# Side-chain changes in a minibinder against a papain-like amidase

The target was a permuted papain-like amidase from Bacillota (YaeF/YiiX, C92 family), possibly a single domain of it.

Target sequence: MSNYDKKFIYIVISKTDTALGKLIQKKLGVSYNHCSISLDESLENIFSFGRKELHNVFRAGFVRESKSDGFFAKHKGSYVAVLQIPVTEAQWQQTSECLAQFKQQGGQYKYSLLGLAYCYLGIPVKRKNKYFCSQFVAELLQQAGVHLFDKDESLVRPHDFLSLGAGQVVYKGEIGNYCAA

Starting binder: MKKIKFDLEDDKEEKDFDKAIKILKEALEEALKNDDDDDDAYKLLKKLMKKTKSPKVYKLVVELLEFMEYFN

Folding the sequences together gives this model.
Amino acid sequence: MSNYDKKFIYIVISKTDTALGKLIQKKLGVSYNHCSISLDESLENIFSFGRKELHNVFRAGFVRESKSDGFFAKHKGSYVAVLQIPVTEAQWQQTSECLAQFKQQGGQYKYSLLGLAYCYLGIPVKRKNKYFCSQFVAELLQQAGVHLFDKDESLVRPHDFLSLGAGQVVYKGEIGNYCAA
Amino acid sequence: MKKIKFDLEDDKEEKDFDKAIKILKEALEEALKNDDDDDDAYKLLKKLMKKTKSPKVYKLVVELLEFMEYFN
Repeated sequence: MSNYDKKFIYIVISKTDTALGKLIQKKLGVSYNHCSISLDESLENIFSFGRKELHNVFRAGFVRESKSDGFFAKHKGSYVAVLQIPVTEAQWQQTSECLAQFKQQGGQYKYSLLGLAYCYLGIPVKRKNKYFCSQFVAELLQQAGVHLFDKDESLVRPHDFLSLGAGQVVYKGEIGNYCAA
Repeated sequence: MKKIKFDLEDDKEEKDFDKAIKILKEALEEALKNDDDDDDAYKLLKKLMKKTKSPKVYKLVVELLEFMEYFN
């Protein structure tokens, strides 16, 4: 295979640096709380389902995040793991097209809080136009022909991406120190 | 990811845990039928937290709400 045919997708697995988030992380014994996807190593355009307003849990849906503005610019101490996944040109283009549809229809998507509840209980559930962060990334990649999981995408949690043999973790650390080559 | 489970010491504690799970599942199924507004599901769980007399139901609902807050 020619090297110029290879493309990459980046999955950003992160955890909050807020005091409340750290307390919950310690109490629940979990590490990562967020998952997002980028088509670009620069991480200037990162997509997920999350809060549109930091202090309003009910204002959540499809969001664009960025290494250099918004939440991460304000919380540069947020710990991230950046997973680089090799994909075909066709898979990359399909992912891009699926993301374009989410951008175009963004107002119709909502965050699936109830989906998180079912995920906690280990019960798969799929809802129309409602996703939580890791479910969104897993379903997007599945639609693009990137098959990472043997379980229902509604049961995928952020840390599950780091337990896969696919791809390579190319960065671990505070997002403020991330530099694309 | 590790499942969050209560320690079970005897038959009474196991029965109380199963009852708590059943109550929680029933509340979630009711919320799922009203698939328009997850605010109502969140409020239903907070109401259950405040009304329950069972320490096991209370603890389970608190952990669920914290999970939902942490991953949102």

All structures and outcomes here were computed rather than measured, and real binding may differ.

## Step 1

Ala41Leu replaced a binder alanine that grazed target Leu114, and Phe71Leu a ring lying against target Val30, Asn33, Leu116 and Pro158. Of the two designs, the variant was predicted to bind better, and it became the baseline.

Binder Leu41 reached target Leu113 and Leu114, while Leu71 kept the ring's partners except Val30. Fuller coverage of the target's leucine pair probably helped, although neither change was tested alone.

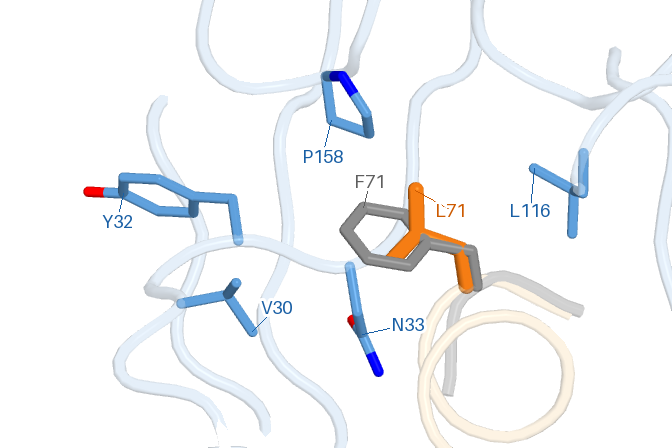
Phe71Leu beside target Val30, Asn33, Leu116 and Pro158, with the old side chain gray, the new one orange and target residues blue. The close-ups each come from a single predicted structure, whose polar contacts are dashed; the description keeps to bonds found in a majority of the models.

## Step 2

Ile21Lys altered a first-helix residue that scarcely met target Leu121, and Tyr42Ile a second-helix residue resting on target Phe58. When both went into the binder, predicted affinity rose, and both were carried forward.

Binder Lys21 lay against target Leu121 and hydrogen-bonded to its backbone, while Ile42 traded Phe58 for target Leu113. Lysine's greasy stem and polar tip may suit such a spot, though either change could explain the gain.

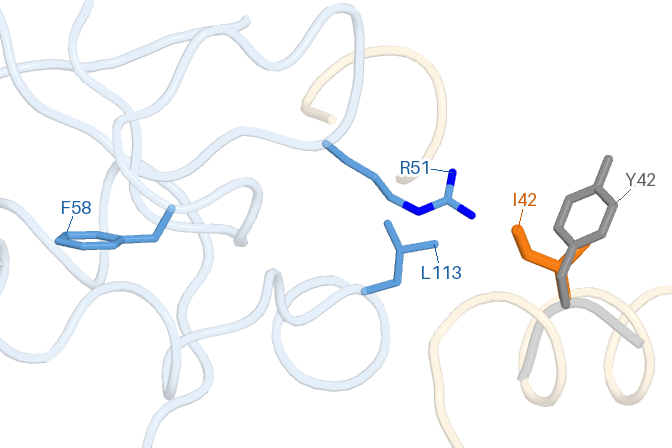
Tyr42Ile with target Arg51, Phe58 and Leu113.

## Step 3

Leu28Ile altered the binder's contact with target Leu114, Ala117 and Tyr118. Asp38Glu lengthened an acid that touched target Leu113 and formed a salt bridge with Arg51. According to the prediction, the pair made the binder worse at holding the target, and the baseline stayed.

Binder Ile28 retained only target Tyr118, and Glu38 switched its salt bridge to target Arg127. Isoleucine branches close to the backbone, which may have cost hydrophobic reach.

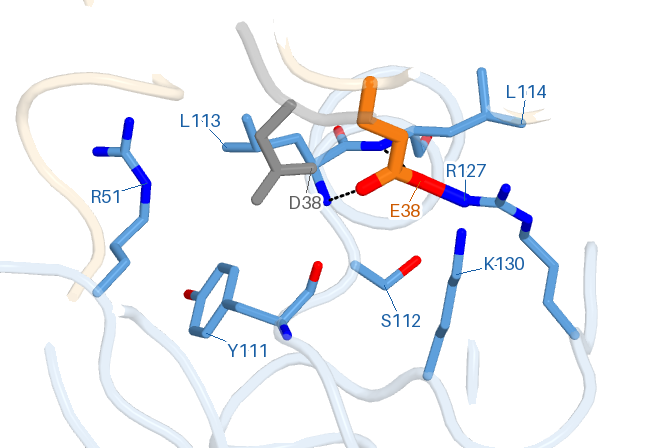
Asp38Glu with target Arg51, Leu113, Leu114 and Arg127.

## Step 4

Asp37Ser and Lys47Arg changed binder residues with no lasting target contact, while Leu64Val shortened a third-helix residue on target Ala117 and Tyr120. Relative to the baseline, these changes raised predicted affinity, and the variant became the new baseline.

Binder Val64 kept the same partners, and Ser37 and Arg47 stayed out of contact. Binder Leu60 gained target Leu121, and Glu63 settled against target Tyr120. The helix may have seated more closely, but the contacts did not single out a cause.

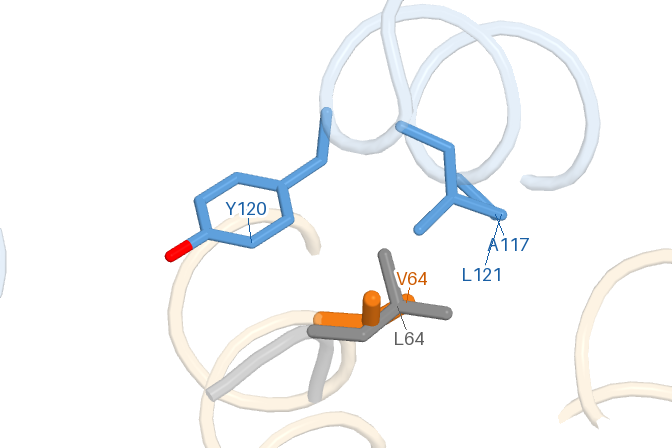
Leu64Val with target Ala117, Tyr120 and Leu121.

## Step 5

Leu41Ala trimmed the binder's contact with target Leu113 and Leu114. Phe67His replaced a ring set among target Val30, Leu116, Tyr120 and Arg157. This yielded a binder expected to grip far less firmly than the baseline, and it was dropped.

The binder shifted: Ala41 lost target Leu113, and His67 hydrogen-bonded to the backbone of target Asn33. That bond probably could not repay the loss of hydrophobic surface at the two positions.

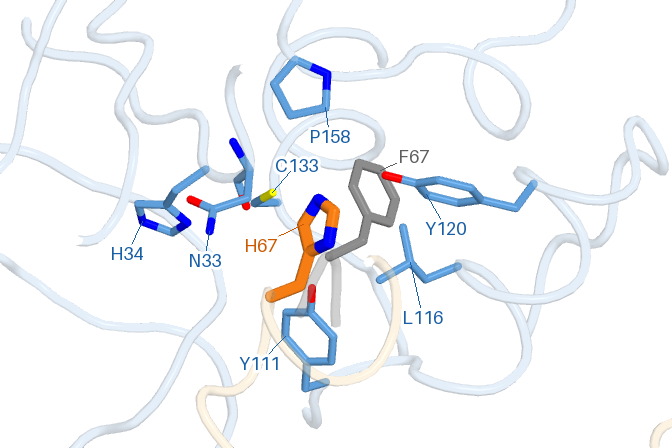
Phe67His near target Asn33, Leu116 and Tyr120, with the old binder overlaid on the new pose.

## Step 6

Val64Met changed the binder residue on target Ala117 and Tyr120, and Leu71Met the one on target Asn33, Leu116 and Pro158. Neither variant nor baseline was clearly the better binder in the prediction, so the baseline remained.

Binder Met71 kept leucine's contacts, while Met64 exchanged target Tyr120 for Leu121. Flexible, nonpolar methionine apparently adapted to both sites.

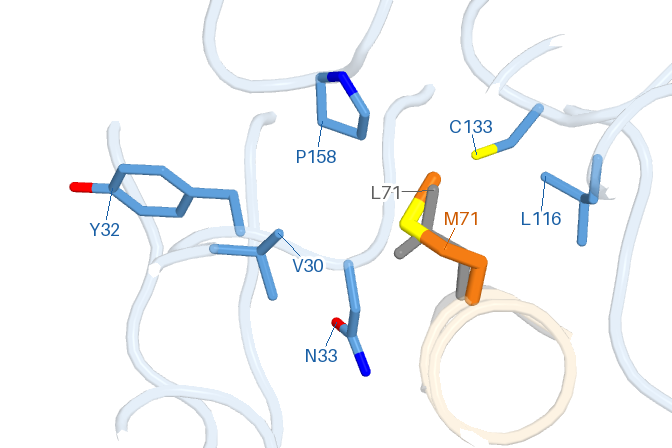
Leu71Met with target Asn33, Leu116 and Pro158.

## Step 7

Leu32Ala shortened a binder residue touching target Leu114, Val125 and Arg127. Glu63Lys reversed the charge of one hydrogen-bonded to target Tyr120, and Leu71Glu put an acid beside target Leu116 and Pro158. With these in the binder, predicted affinity fell sharply, and none was kept.

Binder Ala32 only brushed target Leu114, Lys63 lost the hydrogen bond, and Glu71 lost target Asn33. Burying a charge among nonpolar groups is costly, but any of the changes could have contributed.

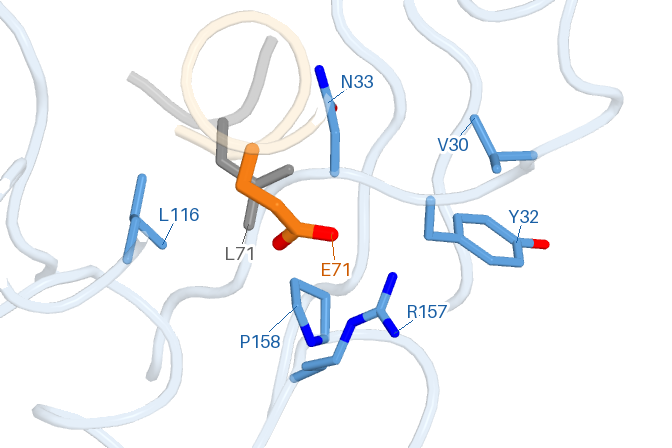
Leu71Glu with target Asn33, Leu116, Arg157 and Pro158.

## Step 8

Leu28Phe and Leu32Gln changed binder leucines flanking target Leu114, while Leu60Ile changed one on target Tyr120 and Leu121. By the prediction, the binder was no better or worse at holding the target, and the baseline stood.

Binder Phe28 preserved leucine's contacts, Gln32 hydrogen-bonded to target Arg127, and Ile60 hardly reached target Leu121. Binder Asp36 took over Asp35's salt bridges to target Arg127 and Lys130. Gains and losses may have cancelled.

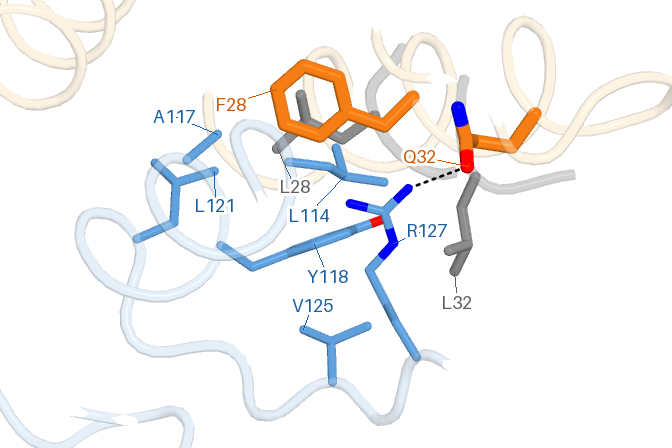
Leu28Phe and Leu32Gln with target Leu114, Ala117, Tyr118 and Arg127.

## Step 9

Glu66Leu removed the binder's salt bridge to target Lys27, Phe67His replaced the ring on target Leu116 and Tyr120, and Glu69Arg changed a residue skimming target Leu20 and Ile24. Against the baseline, they lowered predicted affinity greatly and were discarded.

The pose moved, with binder His67 again bonding to the backbone of target Asn33 and Arg69 pairing with target Glu65. The resemblance to step 5 implicated histidine without isolating it.

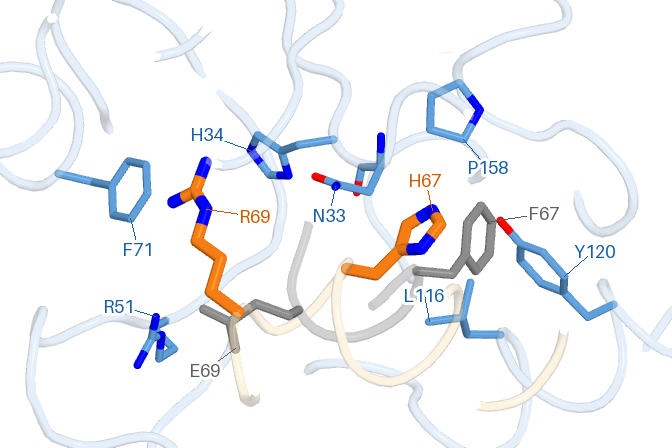
Phe67His and Glu69Arg near target Asn33, His34, Phe71 and Leu116, with the old binder overlaid on the new pose.

## Step 10

Leu41Ser and Leu60Gly removed binder leucines from target Leu113 and Leu114 and from Tyr120 and Leu121, respectively. Phe67Trp enlarged the ring beside target Leu116. The resulting binder was predicted to grip far less firmly, so the baseline was retained.

No reliable pose emerged to explain this. Lost hydrophobic packing, glycine's tendency to loosen helices and tryptophan's bulk were all plausible causes.

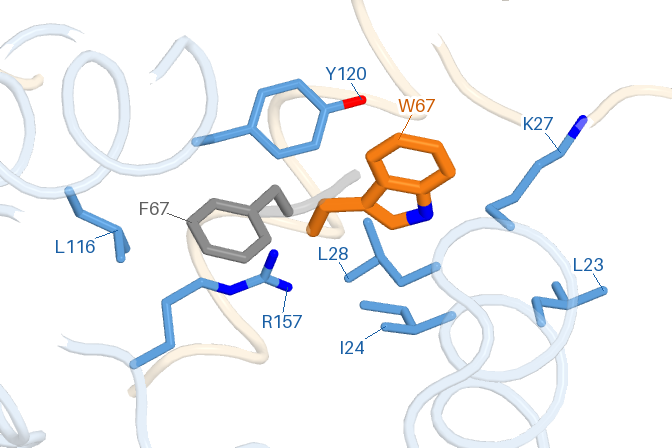
Phe67Trp with target Ile24, Leu116, Tyr120 and Arg157.

## Step 11

Leu32Ile, Leu60Ile and Leu71Val altered binder leucines resting on target Val125, Tyr120 and Pro158, respectively, among other partners. Of the two designs, the baseline was predicted to be the far better binder, and it stayed.

Each new residue lost the partner just named, and binder Val71 also lost target Asn33. Since Ile60 had been tolerated in step 8, suspicion fell more on positions 32 and 71, where branching near the backbone may have fitted poorly.

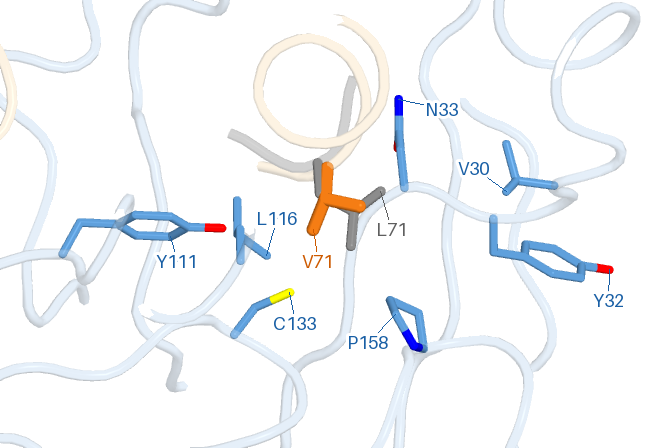
Leu71Val with target Asn33, Leu116 and Pro158.

## Step 12

Glu63Gln neutralized the binder acid hydrogen-bonded to target Tyr120, and Phe67Leu removed the ring against that same tyrosine. When both were put into the binder, predicted affinity dropped steeply, and they were set aside.

The model found no dependable pose. These seemingly conservative changes may have weakened the hold on target Tyr120 together.

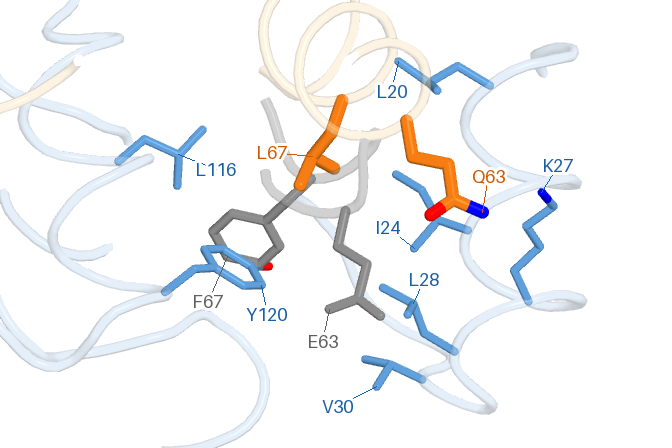
Phe67Leu and Glu63Gln with target Val30, Leu116 and Tyr120.

## Step 13

Leu28Phe and Leu32Ala revisited the binder leucines around target Leu114, while Phe67Met replaced the ring touching target Val30, Leu116, Tyr120 and Arg157. According to the prediction, the binder became much worse at holding the target, and the baseline was kept.

In a shifted pose, binder Met67 lost target Val30 and Arg157, and Ala32 touched only target Leu114. Phe28 had been acceptable in step 8, making the other changes likelier causes.

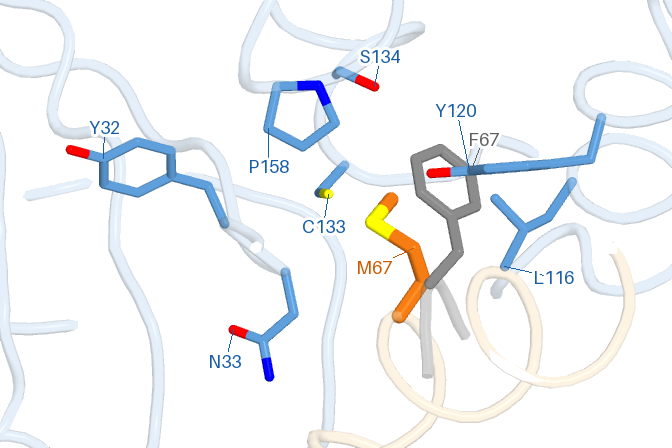
Phe67Met near target Asn33, Leu116, Tyr120 and Pro158, with the old binder overlaid on the new pose.

## Step 14

Asp38Met replaced a binder acid on target Leu113, and Glu63Phe the acid touching target Leu28 and Tyr120. Compared with the baseline, they lowered predicted affinity severely and were not adopted.

No trustworthy pose was obtained. As in steps 7 and 12, losing binder Glu63 may have mattered, though it never changed alone.

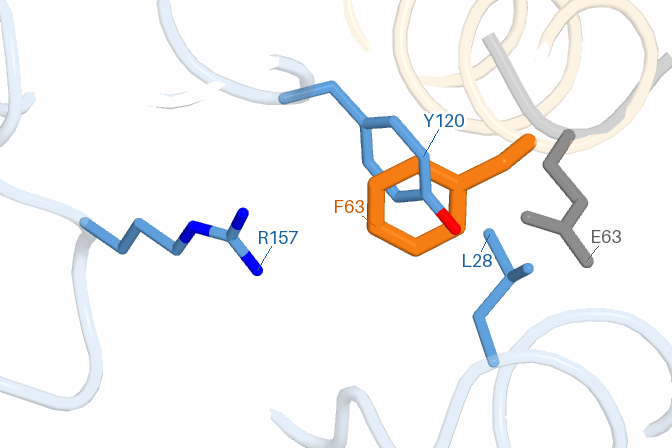
Glu63Phe near target Leu28, Tyr120 and Arg157, with the variant overlaid on the earlier pose.

## Step 15

Val64Thr added a hydroxyl beside target Ala117 and Tyr120. Tyr70Ser removed a binder ring that touched target Gly21, Ile24 and Val30 and hydrogen-bonded to Gln25 and the Ser31 backbone. This gave a binder expected to grip about as firmly as the baseline, which remained in place.

Binder Thr64 kept target Ala117, while Ser70 merely grazed target Asn33. The contacts did not explain why losing so much cost so little.

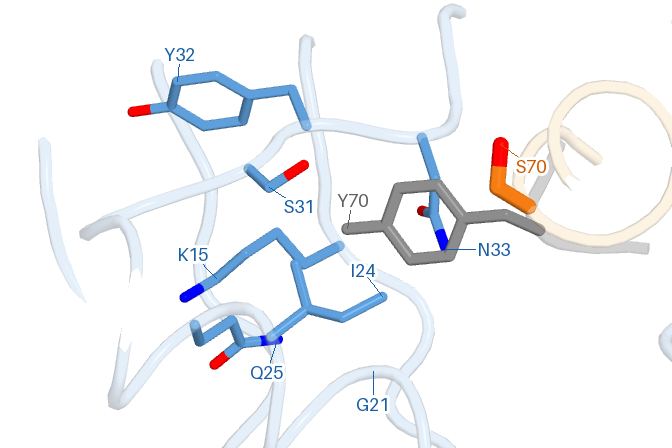
Tyr70Ser with target Gly21, Ile24, Gln25, Ser31 and Asn33.

## Step 16

Glu29Arg reversed the charge of a binder residue with a backbone hydrogen bond to target Tyr118, and Met68His replaced one lying on target Leu113. Between variant and baseline, the prediction favored the baseline by a wide margin, and both changes were dropped.

The binder moved, and the new residues made only glancing contact with those partners. Polar histidine may have suited the target leucine poorly, though the charge reversal could also have been responsible.

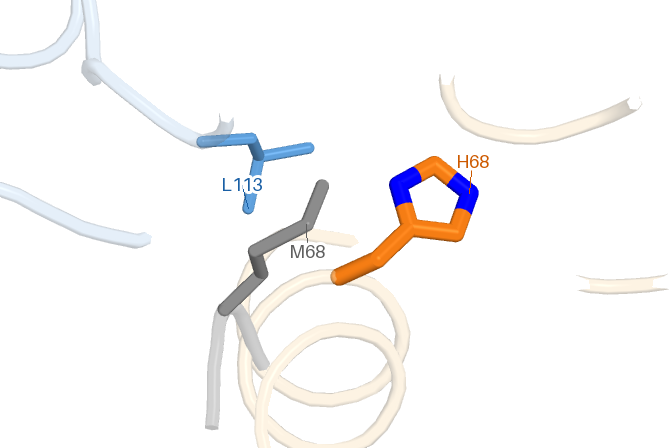
Met68His near target Leu113, with the old binder overlaid on the new pose.

## What the target favored

The best design came from step 4 and carried Ile21Lys, Asp37Ser, Ala41Leu, Tyr42Ile, Lys47Arg, Leu64Val and Phe71Leu. It was predicted to bind far better than the start, with a confidently modelled interface.

Final binder: MKKIKFDLEDDKEEKDFDKAKKILKEALEEALKNDDSDDDLIKLLKRLMKKTKSPKVYKLVVEVLEFMEYLN

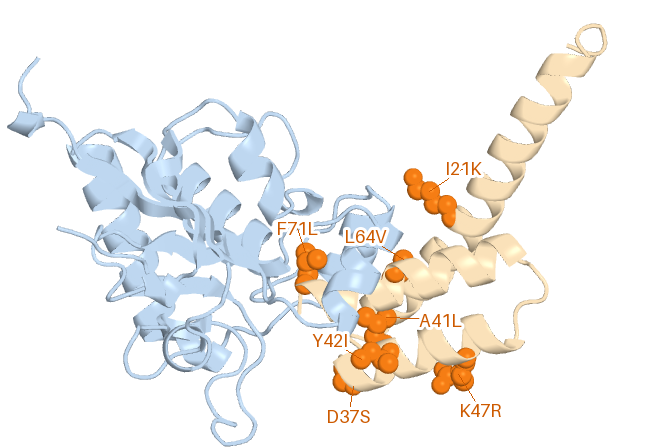
The final complex, with the target pale blue, the binder pale orange and side chains differing from the start as orange spheres.

The predictions favored hydrophobic coverage of the target helix running from Leu113 to Leu121. On the binder, that meant leucine or phenylalanine at 28, leucine at 41, isoleucine at 42 and methionine at 68. Binder Phe67 and Glu63, both against target Tyr120, appeared the most important to preserve, although every replacement came with other changes.

Binder position 71 suited leucine or methionine, and 32 suited leucine or glutamine. Around the edges, the favored design placed Lys21 by target Leu121 and acids by target Lys27, Arg127 and Lys130. Binder positions 64 and 70 were more forgiving.

The predictions argued against shrinking binder residues 32 or 41, placing valine or a charge at 71, and replacing Asp38, Glu63 or Phe67, even with similar residues.